Client: The target is an AAA+ ATPase domain-containing protein: MTSKRVGVRSLREELPEVLREVSETGQPVTVTRHGQPMATIVPGVPAPLSARPRIIALTSLKGGVGKTTLTMHLAAAIAQTGEAVVVLDADEEVSALRWQQHAQAEGVTLPFRVQAADRNSLMRQARQLAQAGQTVVIDTPPNNREVLKSAATVADVVLVPVLPTGMDIDRLATTLELLADLEAALPRFNYAIVLNRFDARKGMAHEANAALNSHPRLETVVRSLSAYEKVFGGSPTELAQFREIWEEILGAMGGPA

The starting nanobody, numbered sequentially, is: QVQLQESGGGLVQPGGSLRLSCAASGDTFRIYAMGWYRQAPGHQRELVAVKNNDGDTKYTESVKGRFTISRDNARKMVYLQMNSLKPEDTAVYYCNADVRNSPSGRGISYNYWGQGTQVTVSS

Modelled complex:
């Protein structure tokens, strides 16, 4: 393998072009003096793959997996770090919007706002909010392939909640097939499975947890807590597991310095 | 980032054999799995074969017994030996790397793709 070479005297006049070429191609350039190597210009150390993910989508393969509860708690945990957060409610039942409306009626202030989205505007809305400095958490409908694809196309990471009670060979195979179809259609698809409603007292929950270790998944699980059942229309307060989820996402994507 | 470069595609008669190669470069220490997908005209890209760091393999049903995936982890290479080729195997074949924040297979999956190499099986 032969690296490109440039003399020290020539480098002074050629430096902008040399730096551009190294940056764009990734090929090192050896600097020589009197034919002897002195130094090598290498591409700058890339910033972590993403300095901070801006768009997170929660998608479900079926209803009833607790996606809206996860969405609202994740948004609250992100907001706790001082980030401006918007939840985009693309769910047909508008559950996140109803949560916000109920909170407002009870005088409860959420640490983020919820905004409606539809399939025709979802990607544009998410991009515009992210460009404006917002962190966007998208709540998608179950079983709507067009919205799921739109969210997956725009998201920096897609979280896929699953329940330990829904794990069997046929259902697992169906879940994996759908994720593979998304991977095939979306070359930049980044995802992780999140185990929800984990109850350590149940043997089948441990079996489901172990089965997921061979698949892309977060190490953080969301435990089954009664506080999650009672919180609709209130401010999410049981945030410890969701701070862990956010920290795990940041670490996977390079995280803040 | 991970860059992938395929080679070894071409034209072959039915019943023939080809061996595809893919070299990974860049930030390759976080690669959890490497594999091959294919896309025929008018079809979605589909999995052909994948092999993870633990040596576990998965094949789509239509290629079992005919195709063999292998990896050279030291050289960051993945290979697909394709025997008993059929016209139905005609497609663009893509190398894939599944990058995770841990080589043990946990964490968020980031998928990287090669440019593709054409395999054509015709009589």
């Amino acid at each position: 393998m032969t690296s490109k070479r440039v003399g020290v005297r020539s480098l002074r006049e050629e430096l902008p072009e040399v730096l551009r070429e190294v940056s764009e191609t990734g090929q090192p350039v050896t600097v020589t003096r009197h034919g002897q190597p002195m130094a090598t210009i290498v591409p700058g150390v890339p910033a972590p793959l993403s300095a901070r993910p801006r768009i997170i989508a929660l998608t479900s393969l079926k209803g009833g997996v607790g996606k809206t509860t996860l969405t609202m708690h994740l948004a609250a945990a992100i907001a706790q770090t001082g980030e401006a957060v918007v939840v985009l409610d693309a769910d047909e039942e508008v559950s996140a919007l109803r949560w916000q409306q109920h909170a407002q009626a009870e005088g409860v202030t959420l640490p983020f706002r919820v905004q409606a989205a539809d399939r025709n505007s979802l990607m544009r809305q998410a991009r515009q909010l992210a460009q404006a400095g917002q962190t966007v958490v998208i709540d998608t409908p179950p079983n709507n392939r067009e919205v799921l694809k739109s969210a997956a196309t725009v998201a920096d990471v897609v979280l896929v909640p699953v329940l330990p009670t829904g794990m069997d060979i046929d259902r697992l195979a169906t879940t994996l097939e759908l994720l593979a179809d998304l991977e095939a259609a979306l070359p930049r698809f980044n995802y992780a499975i999140v185990l929800n409603r984990f109850d350590a007292r149940k043997g089948m929950a441990h079996e489901a947890n172990a089965a997921l270790n061979s698949h892309p998944r977060l190490e953080t699980v969301v435990r089954s807590l009664s506080a999650y059942e009672k919180v609709f229309g209130g401010s999410p307060t049981e945030l410890a597991q969701f701070r862990e989820i956010w920290e795990e996402i940041l670490g996977a994507m390079g995280g803040p310095a | 980032q991970v860059q992938l470069q395929e080679s070894g595609g071409g034209l072959v008669q039915p019943g023939g054999s080809l061996r595809l190669s893919c070299a990974a470069s860049g930030d390759t220490f976080r690669i959890y799995a490497m594999g091959w997908y294919r896309q025929a005209p008018g079809h979605q890209r589909e999995l052909v074969a994948v092999k993870n760091n633990d040596g576990d393999t998965k094949y789509t049903e239509s290629v079992k017994g005919r195709f063999t995936i292998s990896r050279d982890n030291a050289r960051k290479m993945v290979y697909l030996q394709m025997n008993s080729l059929k016209p139905e195997d005609t497609a663009v074949y893509y190398c894939n790397a599944d990058v995770r924040n841990s080589p043990s297979g946990r964490g968020i999956s980031y998928n990287y793709w090669g440019q593709g190499t054409q395999v054509t099986v015709s009589s």

Consultant: All structures and binding changes here are computed predictions, unconfirmed by measurement.

Client: In the binder's CDR3, Arg100 rests on target Pro216, while Tyr112 makes no steady contact. Does Arg100Tyr + Tyr112Ile outperform the starting sequence?

Consultant: No, it is predicted to underperform. Its placement is uncertain, so contacts cannot explain why. The start remains the parent sequence.

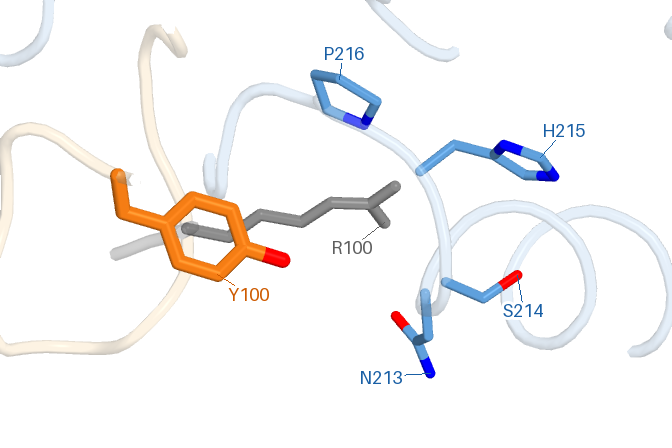
Arg100Tyr near target Ser214 and Pro216, with the old side chain gray, the new one orange and target residues blue. Each close-up shows one of several predicted models, with close polar atoms joined by dashes; some don't hold up in repeat predictions, and the text doesn't count them.

Client: Ile108 nestles among target Val157, Ala192, Leu218 and Ile249, and Ser109 pairs backbones with target Tyr191. Does Arg100Tyr + Ile108Phe + Ser109His make the binder less sticky?

Consultant: Yes, it is predicted to be less sticky, with no dependable pose. Phenylalanine might crowd that hydrophobic pocket, but any of the substitutions could be responsible.

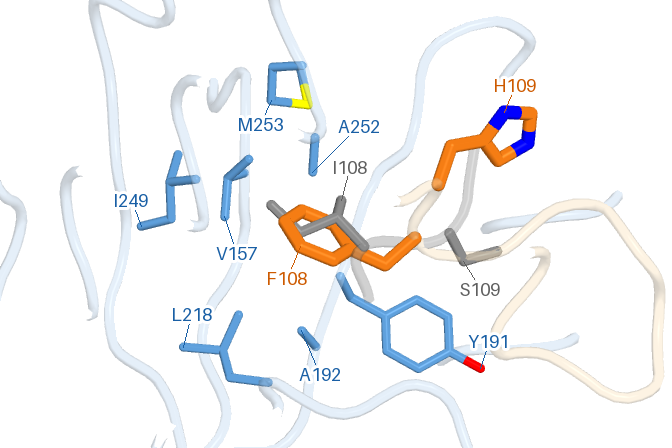
Ile108Phe and Ser109His near target Val157, Tyr191 and Leu218.

Client: CDR1's Tyr32 grazes target Ser214, and Ser109 lies against target Tyr191 and Pro216. What is the impact of Tyr32Ile + Ser109Tyr?

Consultant: Predicted binding strength decreases. The mutant has no reliable placement, leaving the cause open.

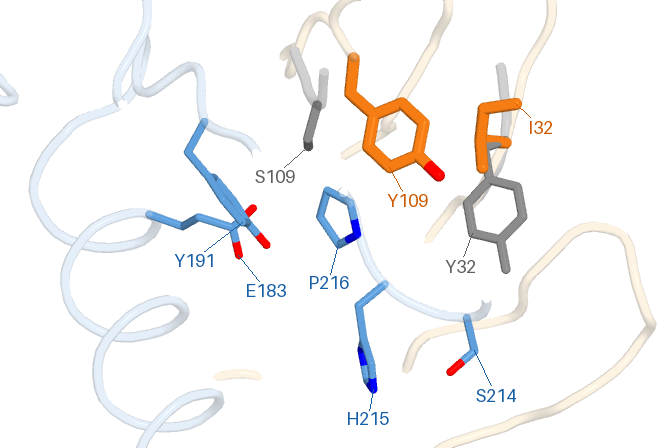
Tyr32Ile and Ser109Tyr, overlaid on the parent's pose, near target Tyr191 and Ser214.

Client: CDR3's Tyr110 leans on target Asn190 and Met253. Where does Tyr110Asn stand relative to the parent sequence?

Consultant: Far ahead in predicted binding, so it becomes the parent sequence. Asn110 keeps both contacts and hydrogen-bonds to the backbone of target Ala252, while binder Asn111 gains a backbone hydrogen bond to target Asn190. These bonds plausibly seat the loop better.

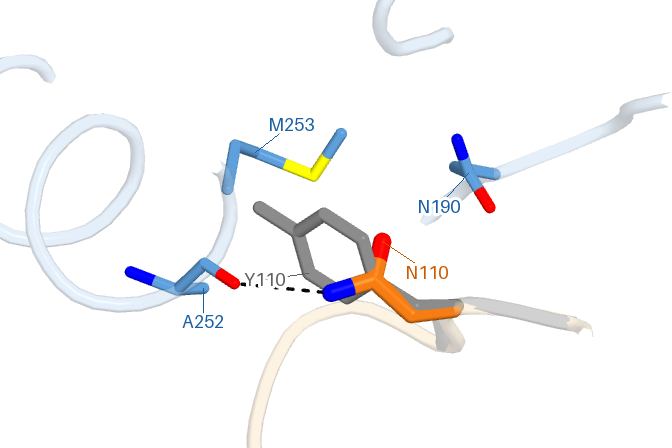
Tyr110Asn, with the old binder overlaid on the new pose, near target Asn190, Ala252 and Met253.

Client: CDR1's Arg30 hydrogen-bonds to target Ala252's backbone, and Asn111 to target Glu183, Phe189 and Asn190. Does Arg30Tyr + Asn111Tyr outperform the parent sequence?

Consultant: No, it is predicted to underperform badly, and its pose is unresolved. A ring at 111 may disrupt bonds that a short polar side chain allows, though the substitution at 30 could also matter.

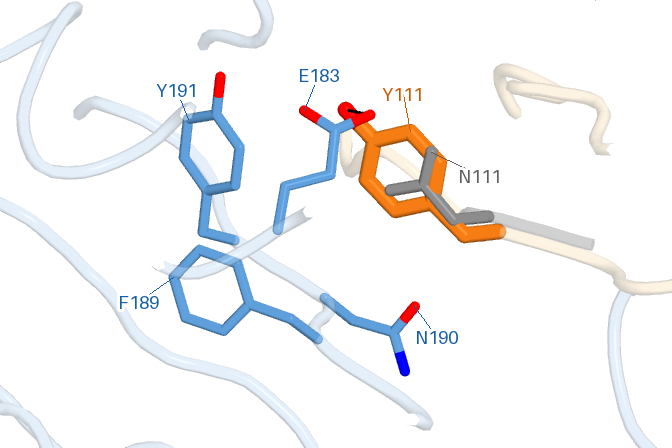
Asn111Tyr near target Glu183, Phe189 and Asn190.

Client: CDR3's Asp98 sits near the like-charged target Glu183, and Ile108 fills the hydrophobic pocket. Is Asp98Gly + Ile108Val less sticky?

Consultant: Yes, far less in the prediction, with no trustworthy pose. Any relief of repulsion may be outweighed by glycine loosening the loop or valine underfilling the pocket.

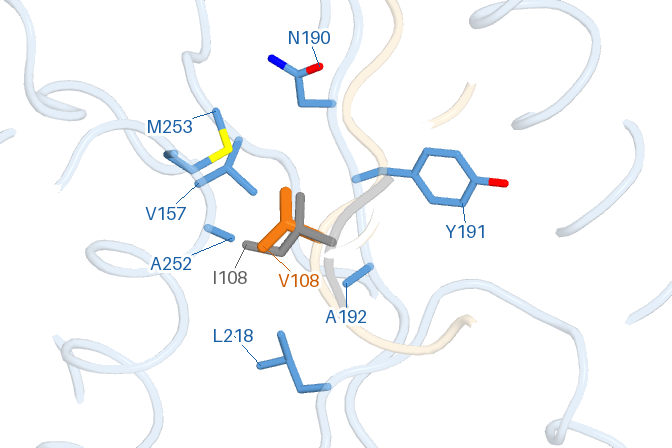
Ile108Val, overlaid on the parent's pose, near target Val157, Ala192 and Leu218.

Client: Gly105 brushes target His215 and Pro216, Gly107 pairs backbones with target Arg217, and Asn110 bonds to target Ala252. How does Gly105Ser + Gly107Asn + Asn110Arg affect binding?

Consultant: Predicted strength drops sharply, and the binder cannot be placed reliably. Glycines permit backbone shapes that this loop may need, but their replacement is confounded with the substitution at 110.

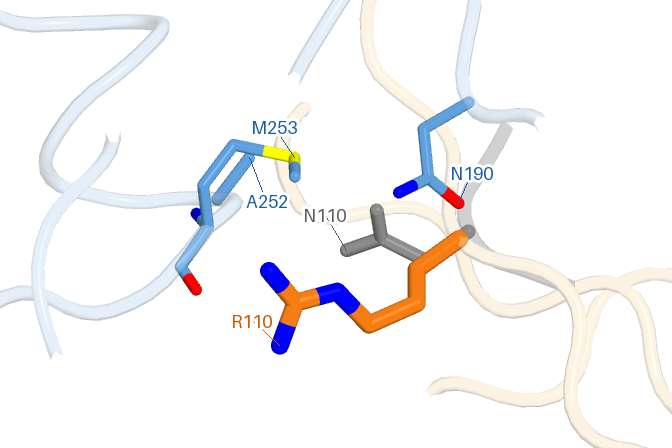
Asn110Arg, overlaid on the parent's pose, near target Asn190, Ala252 and Met253.

Client: Ser109 touches target Tyr191 and Pro216, and Asn110 touches target Asn190, Ala252 and Met253. Where does Ser109Arg + Asn110Phe stand?

Consultant: Ahead in predicted binding, making it the new parent sequence. Arg109 keeps the backbone pairing and adds a salt bridge to target Glu183. Phe110 gives up the hydrogen bond but lies against target Leu49, Asn190, Ala252 and Met253. Charge pairing and nonpolar packing could both contribute.

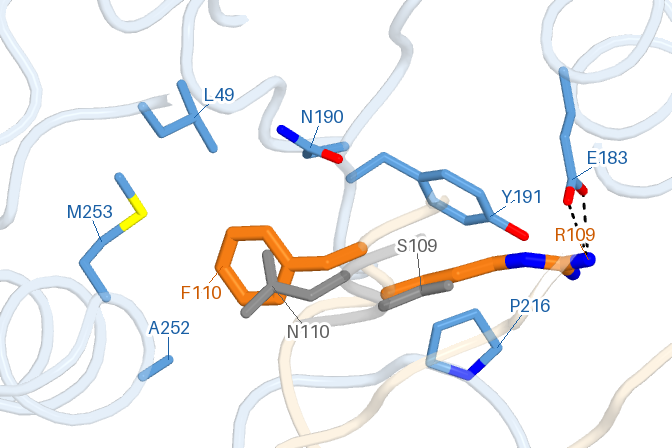
Ser109Arg and Asn110Phe near target Glu183, Tyr191 and Met253.

Client: Arg30 bonds to target Ala252's backbone, CDR2's Asp54 has no steady contact, and Asn111's backbone bonds to target Asn190. Does Arg30Ile + Asp54Gly + Asn111Asp outperform the parent sequence?

Consultant: Yes, it is predicted to, and all three substitutions carry forward. Ile30 and Gly54 make no lasting contact. Asp111 keeps the Asn190 bond, lies against target Arg188 and hydrogen-bonds to target Phe189's backbone. Binder Arg100 also gains a bond to target Ser214's backbone. An acid beside Arg188 seems favorable, though its contribution is not isolated.

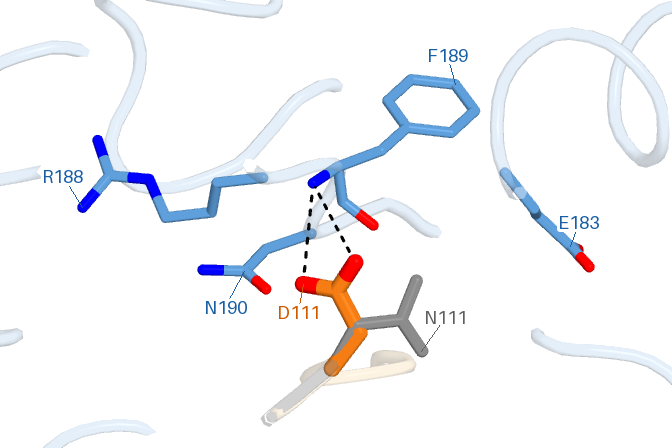
Asn111Asp near target Arg188, Phe189 and Asn190.

Client: Phe110 covers target Asn190, Ala252 and Met253. Does Phe110Ser make the binder less sticky?

Consultant: Yes, it is predicted to be less sticky. Serine only skims those residues, probably too short to engage them. Size cannot be everything, since asparagine earlier did much better than tyrosine.

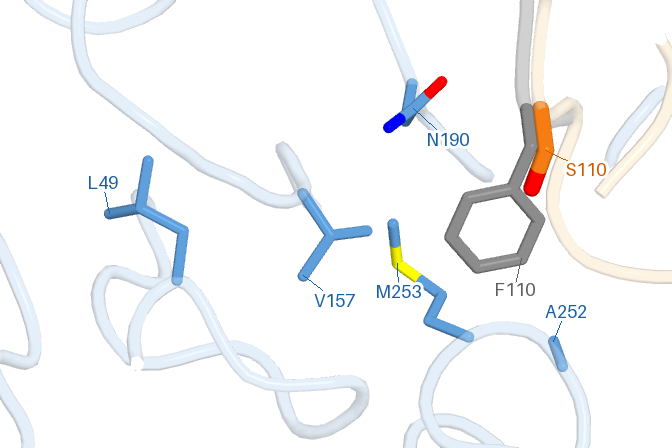
Phe110Ser near target Asn190, Ala252 and Met253.

Client: CDR2's Asp56 and CDR3's Val99 lack steady contacts, and Asn101 grazes target Ala252. What does Asp56Ser + Val99Gly + Asn101Ser do to binding?

Consultant: Predicted strength falls steeply, with no clear pose. Contacts explain little here, though these residues might support the loops' shapes.

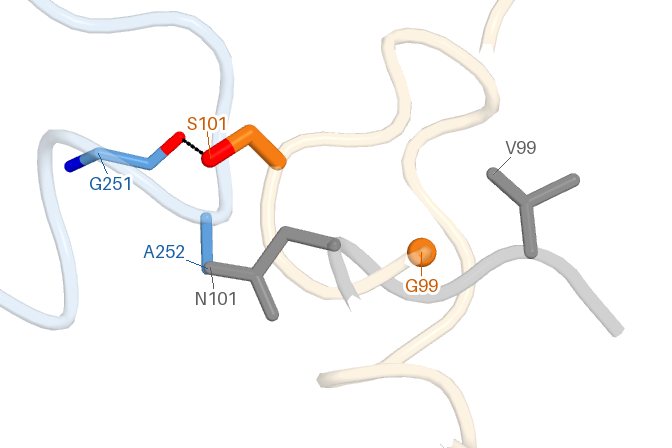
Val99Gly and Asn101Ser near target Gly251 and Ala252.

Client: Ile108 occupies the pocket, and Arg109 forms the salt bridge to target Glu183. Where does Ile108Leu + Arg109Trp stand?

Consultant: Far behind in predicted binding, and its placement is doubtful. Tryptophan cannot form that salt bridge, and leucine's different branching may fit the pocket poorly.

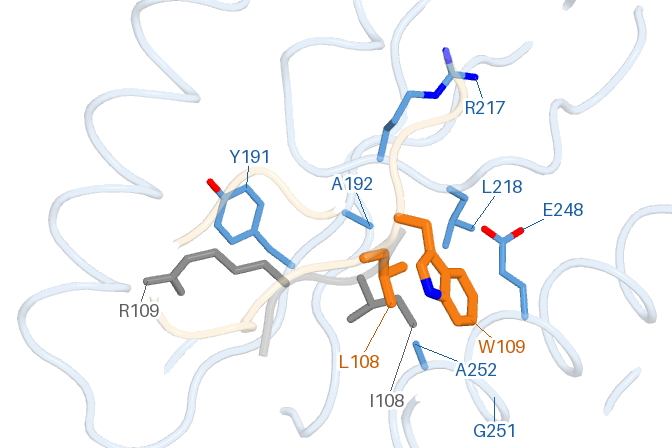
Ile108Leu and Arg109Trp near target Tyr191, Ala192 and Leu218.

Client: Neither Asp56 nor CDR3's Ser102 steadily touches the target. Does Asp56Ser + Ser102Asn outperform the parent sequence?

Consultant: No, it is predicted to underperform by a wide margin. The pose shifts, Ser56 hydrogen-bonds to target Ala185's backbone, and Asn102 remains out of contact. Binder Asp111 loses touch with target Arg188. The new bond may simply accompany a poorer overall fit.

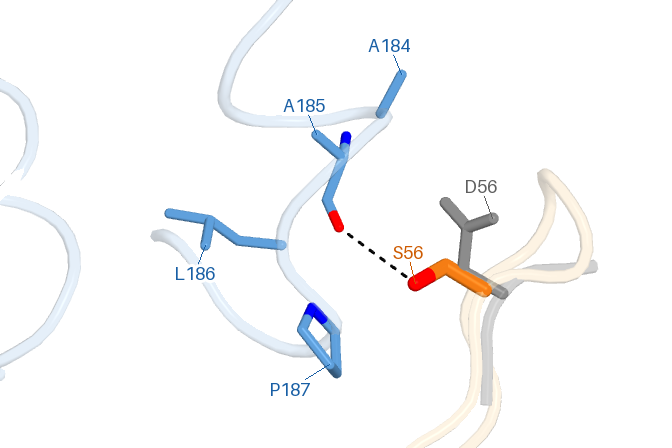
Asp56Ser, with the old binder overlaid on the new pose, near target Ala185 and Pro187.

Client: Besides bridging to target Glu183, Arg109 hydrogen-bonds to the backbones of target Phe189 and Tyr191. Is Arg109Ser less sticky?

Consultant: Yes, much less, as predicted for this substitution alone. Serine keeps the Tyr191 pairing but loses the salt bridge and the Phe189 bond. Binder Asp111 also loses its contact with target Arg188 and its own Phe189 bond, and now sits against the like-charged Glu183. Arginine probably both grips that acid and makes Asp111 tolerable nearby.

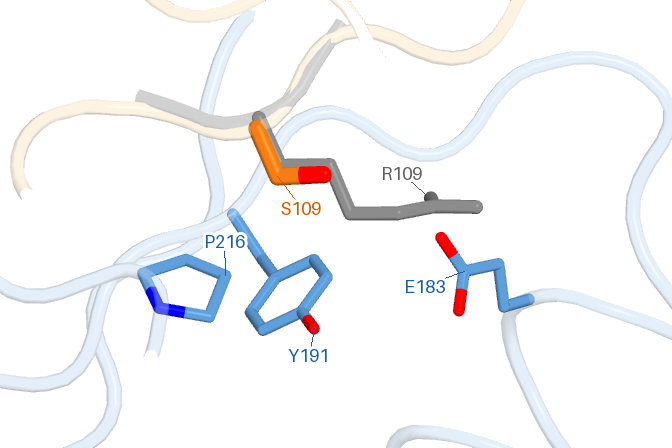
Arg109Ser, with the old binder overlaid on the new pose, near target Glu183, Tyr191 and Pro216.

Client: Arg106 forms a salt bridge with target Glu219, Gly107 pairs with target Arg217, and Phe110 rests on target Met253. What is the impact of Arg106Gln + Gly107Arg + Phe110Asn?

Consultant: Predicted binding weakens greatly, with no credible pose. Asn110 served well in an earlier background, so suspicion leans toward the lost charge at 106 or the added bulk at 107.

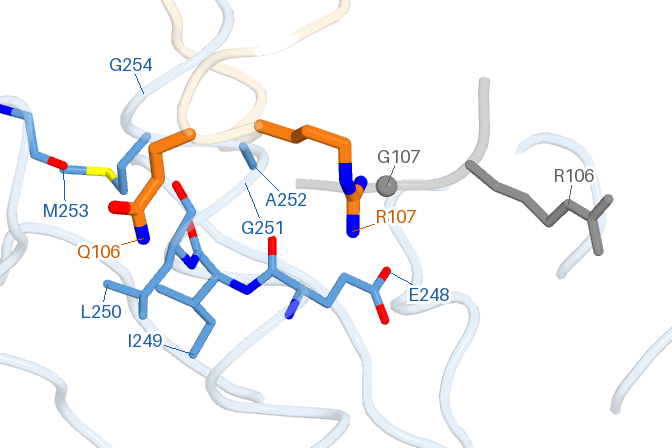
Arg106Gln and Gly107Arg, overlaid on the parent's pose, near target Glu248, Ala252 and Met253.

Client: CDR1's Phe29 has no steady contact, Arg106 pairs with target Glu219, and Asp111 lies against target Arg188 and Phe189. Where does Phe29Ser + Arg106Lys + Asp111Met stand?

Consultant: Far behind in predicted binding. Ser29 stays out of contact, and Lys106 preserves the salt bridge. Met111 keeps the backbone bond to target Asn190 but trades Arg188 and Phe189 for Glu183. Binder framework Arg45 loses its bonds to the backbones of target Ala184 and Leu186. Those losses may explain the drop, although Phe29 could also support the fold.

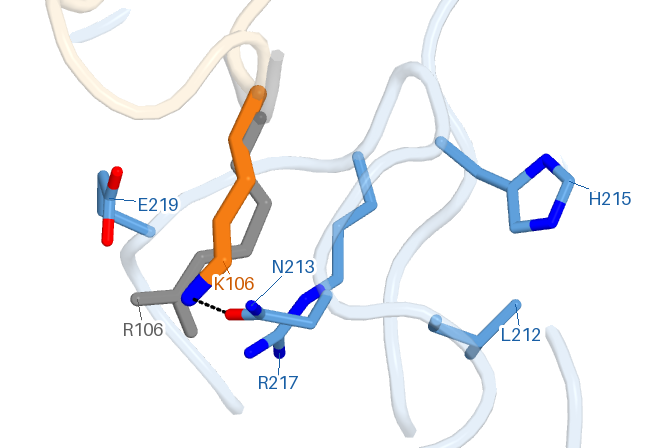
Arg106Lys near target Asn213, Arg217 and Glu219.

Client: Which design is best overall?

Consultant: The one carrying Arg30Ile + Asp54Gly + Ser109Arg + Tyr110Phe + Asn111Asp. It is predicted to bind far better than the start, with a confidently modelled interface: QVQLQESGGGLVQPGGSLRLSCAASGDTFIIYAMGWYRQAPGHQRELVAVKNNGGDTKYTESVKGRFTISRDNARKMVYLQMNSLKPEDTAVYYCNADVRNSPSGRGIRFDYWGQGTQVTVSS

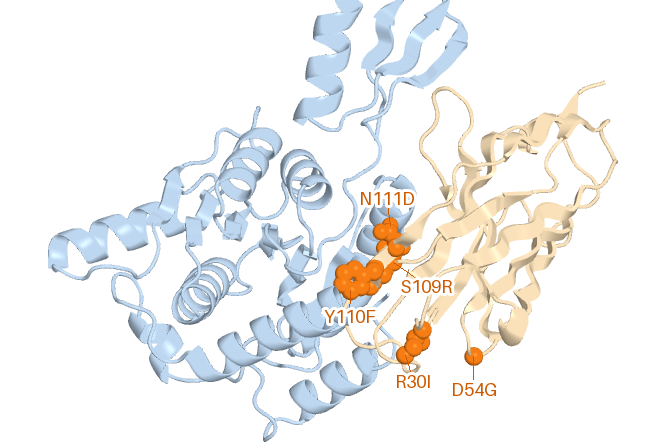
The whole final complex, with the target pale blue, the binder pale orange and side chains that differ from the start as orange spheres.

Client: What does this target want from a binder?

Consultant: The predictions favor an interface carried by binder positions 106 to 111, with backbone hydrogen bonds to target Arg217, Tyr191 and Asn190. They favor a positive charge at 106 for target Glu219, glycine at 107, and isoleucine at 108 for the hydrophobic pocket, though none of these is tested alone.

The clearest preferences are arginine at 109, facing target Glu183, and a side chain at 110 that engages target Ala252 and Met253, through phenylalanine's packing or asparagine's hydrogen bond. Position 111 appears to suit a short polar residue, with aspartate fitting when Arg109 is present. Binder Tyr32, Tyr37, Arg45 and Arg100 add contacts around this core.

The predictions argue against serine at 110 and against removing Arg109 while keeping Asp111. More tentatively, they discourage aromatics at 109, bulky residues at 111, replacing the loop's glycines, and assuming that residues without target contacts are free to change.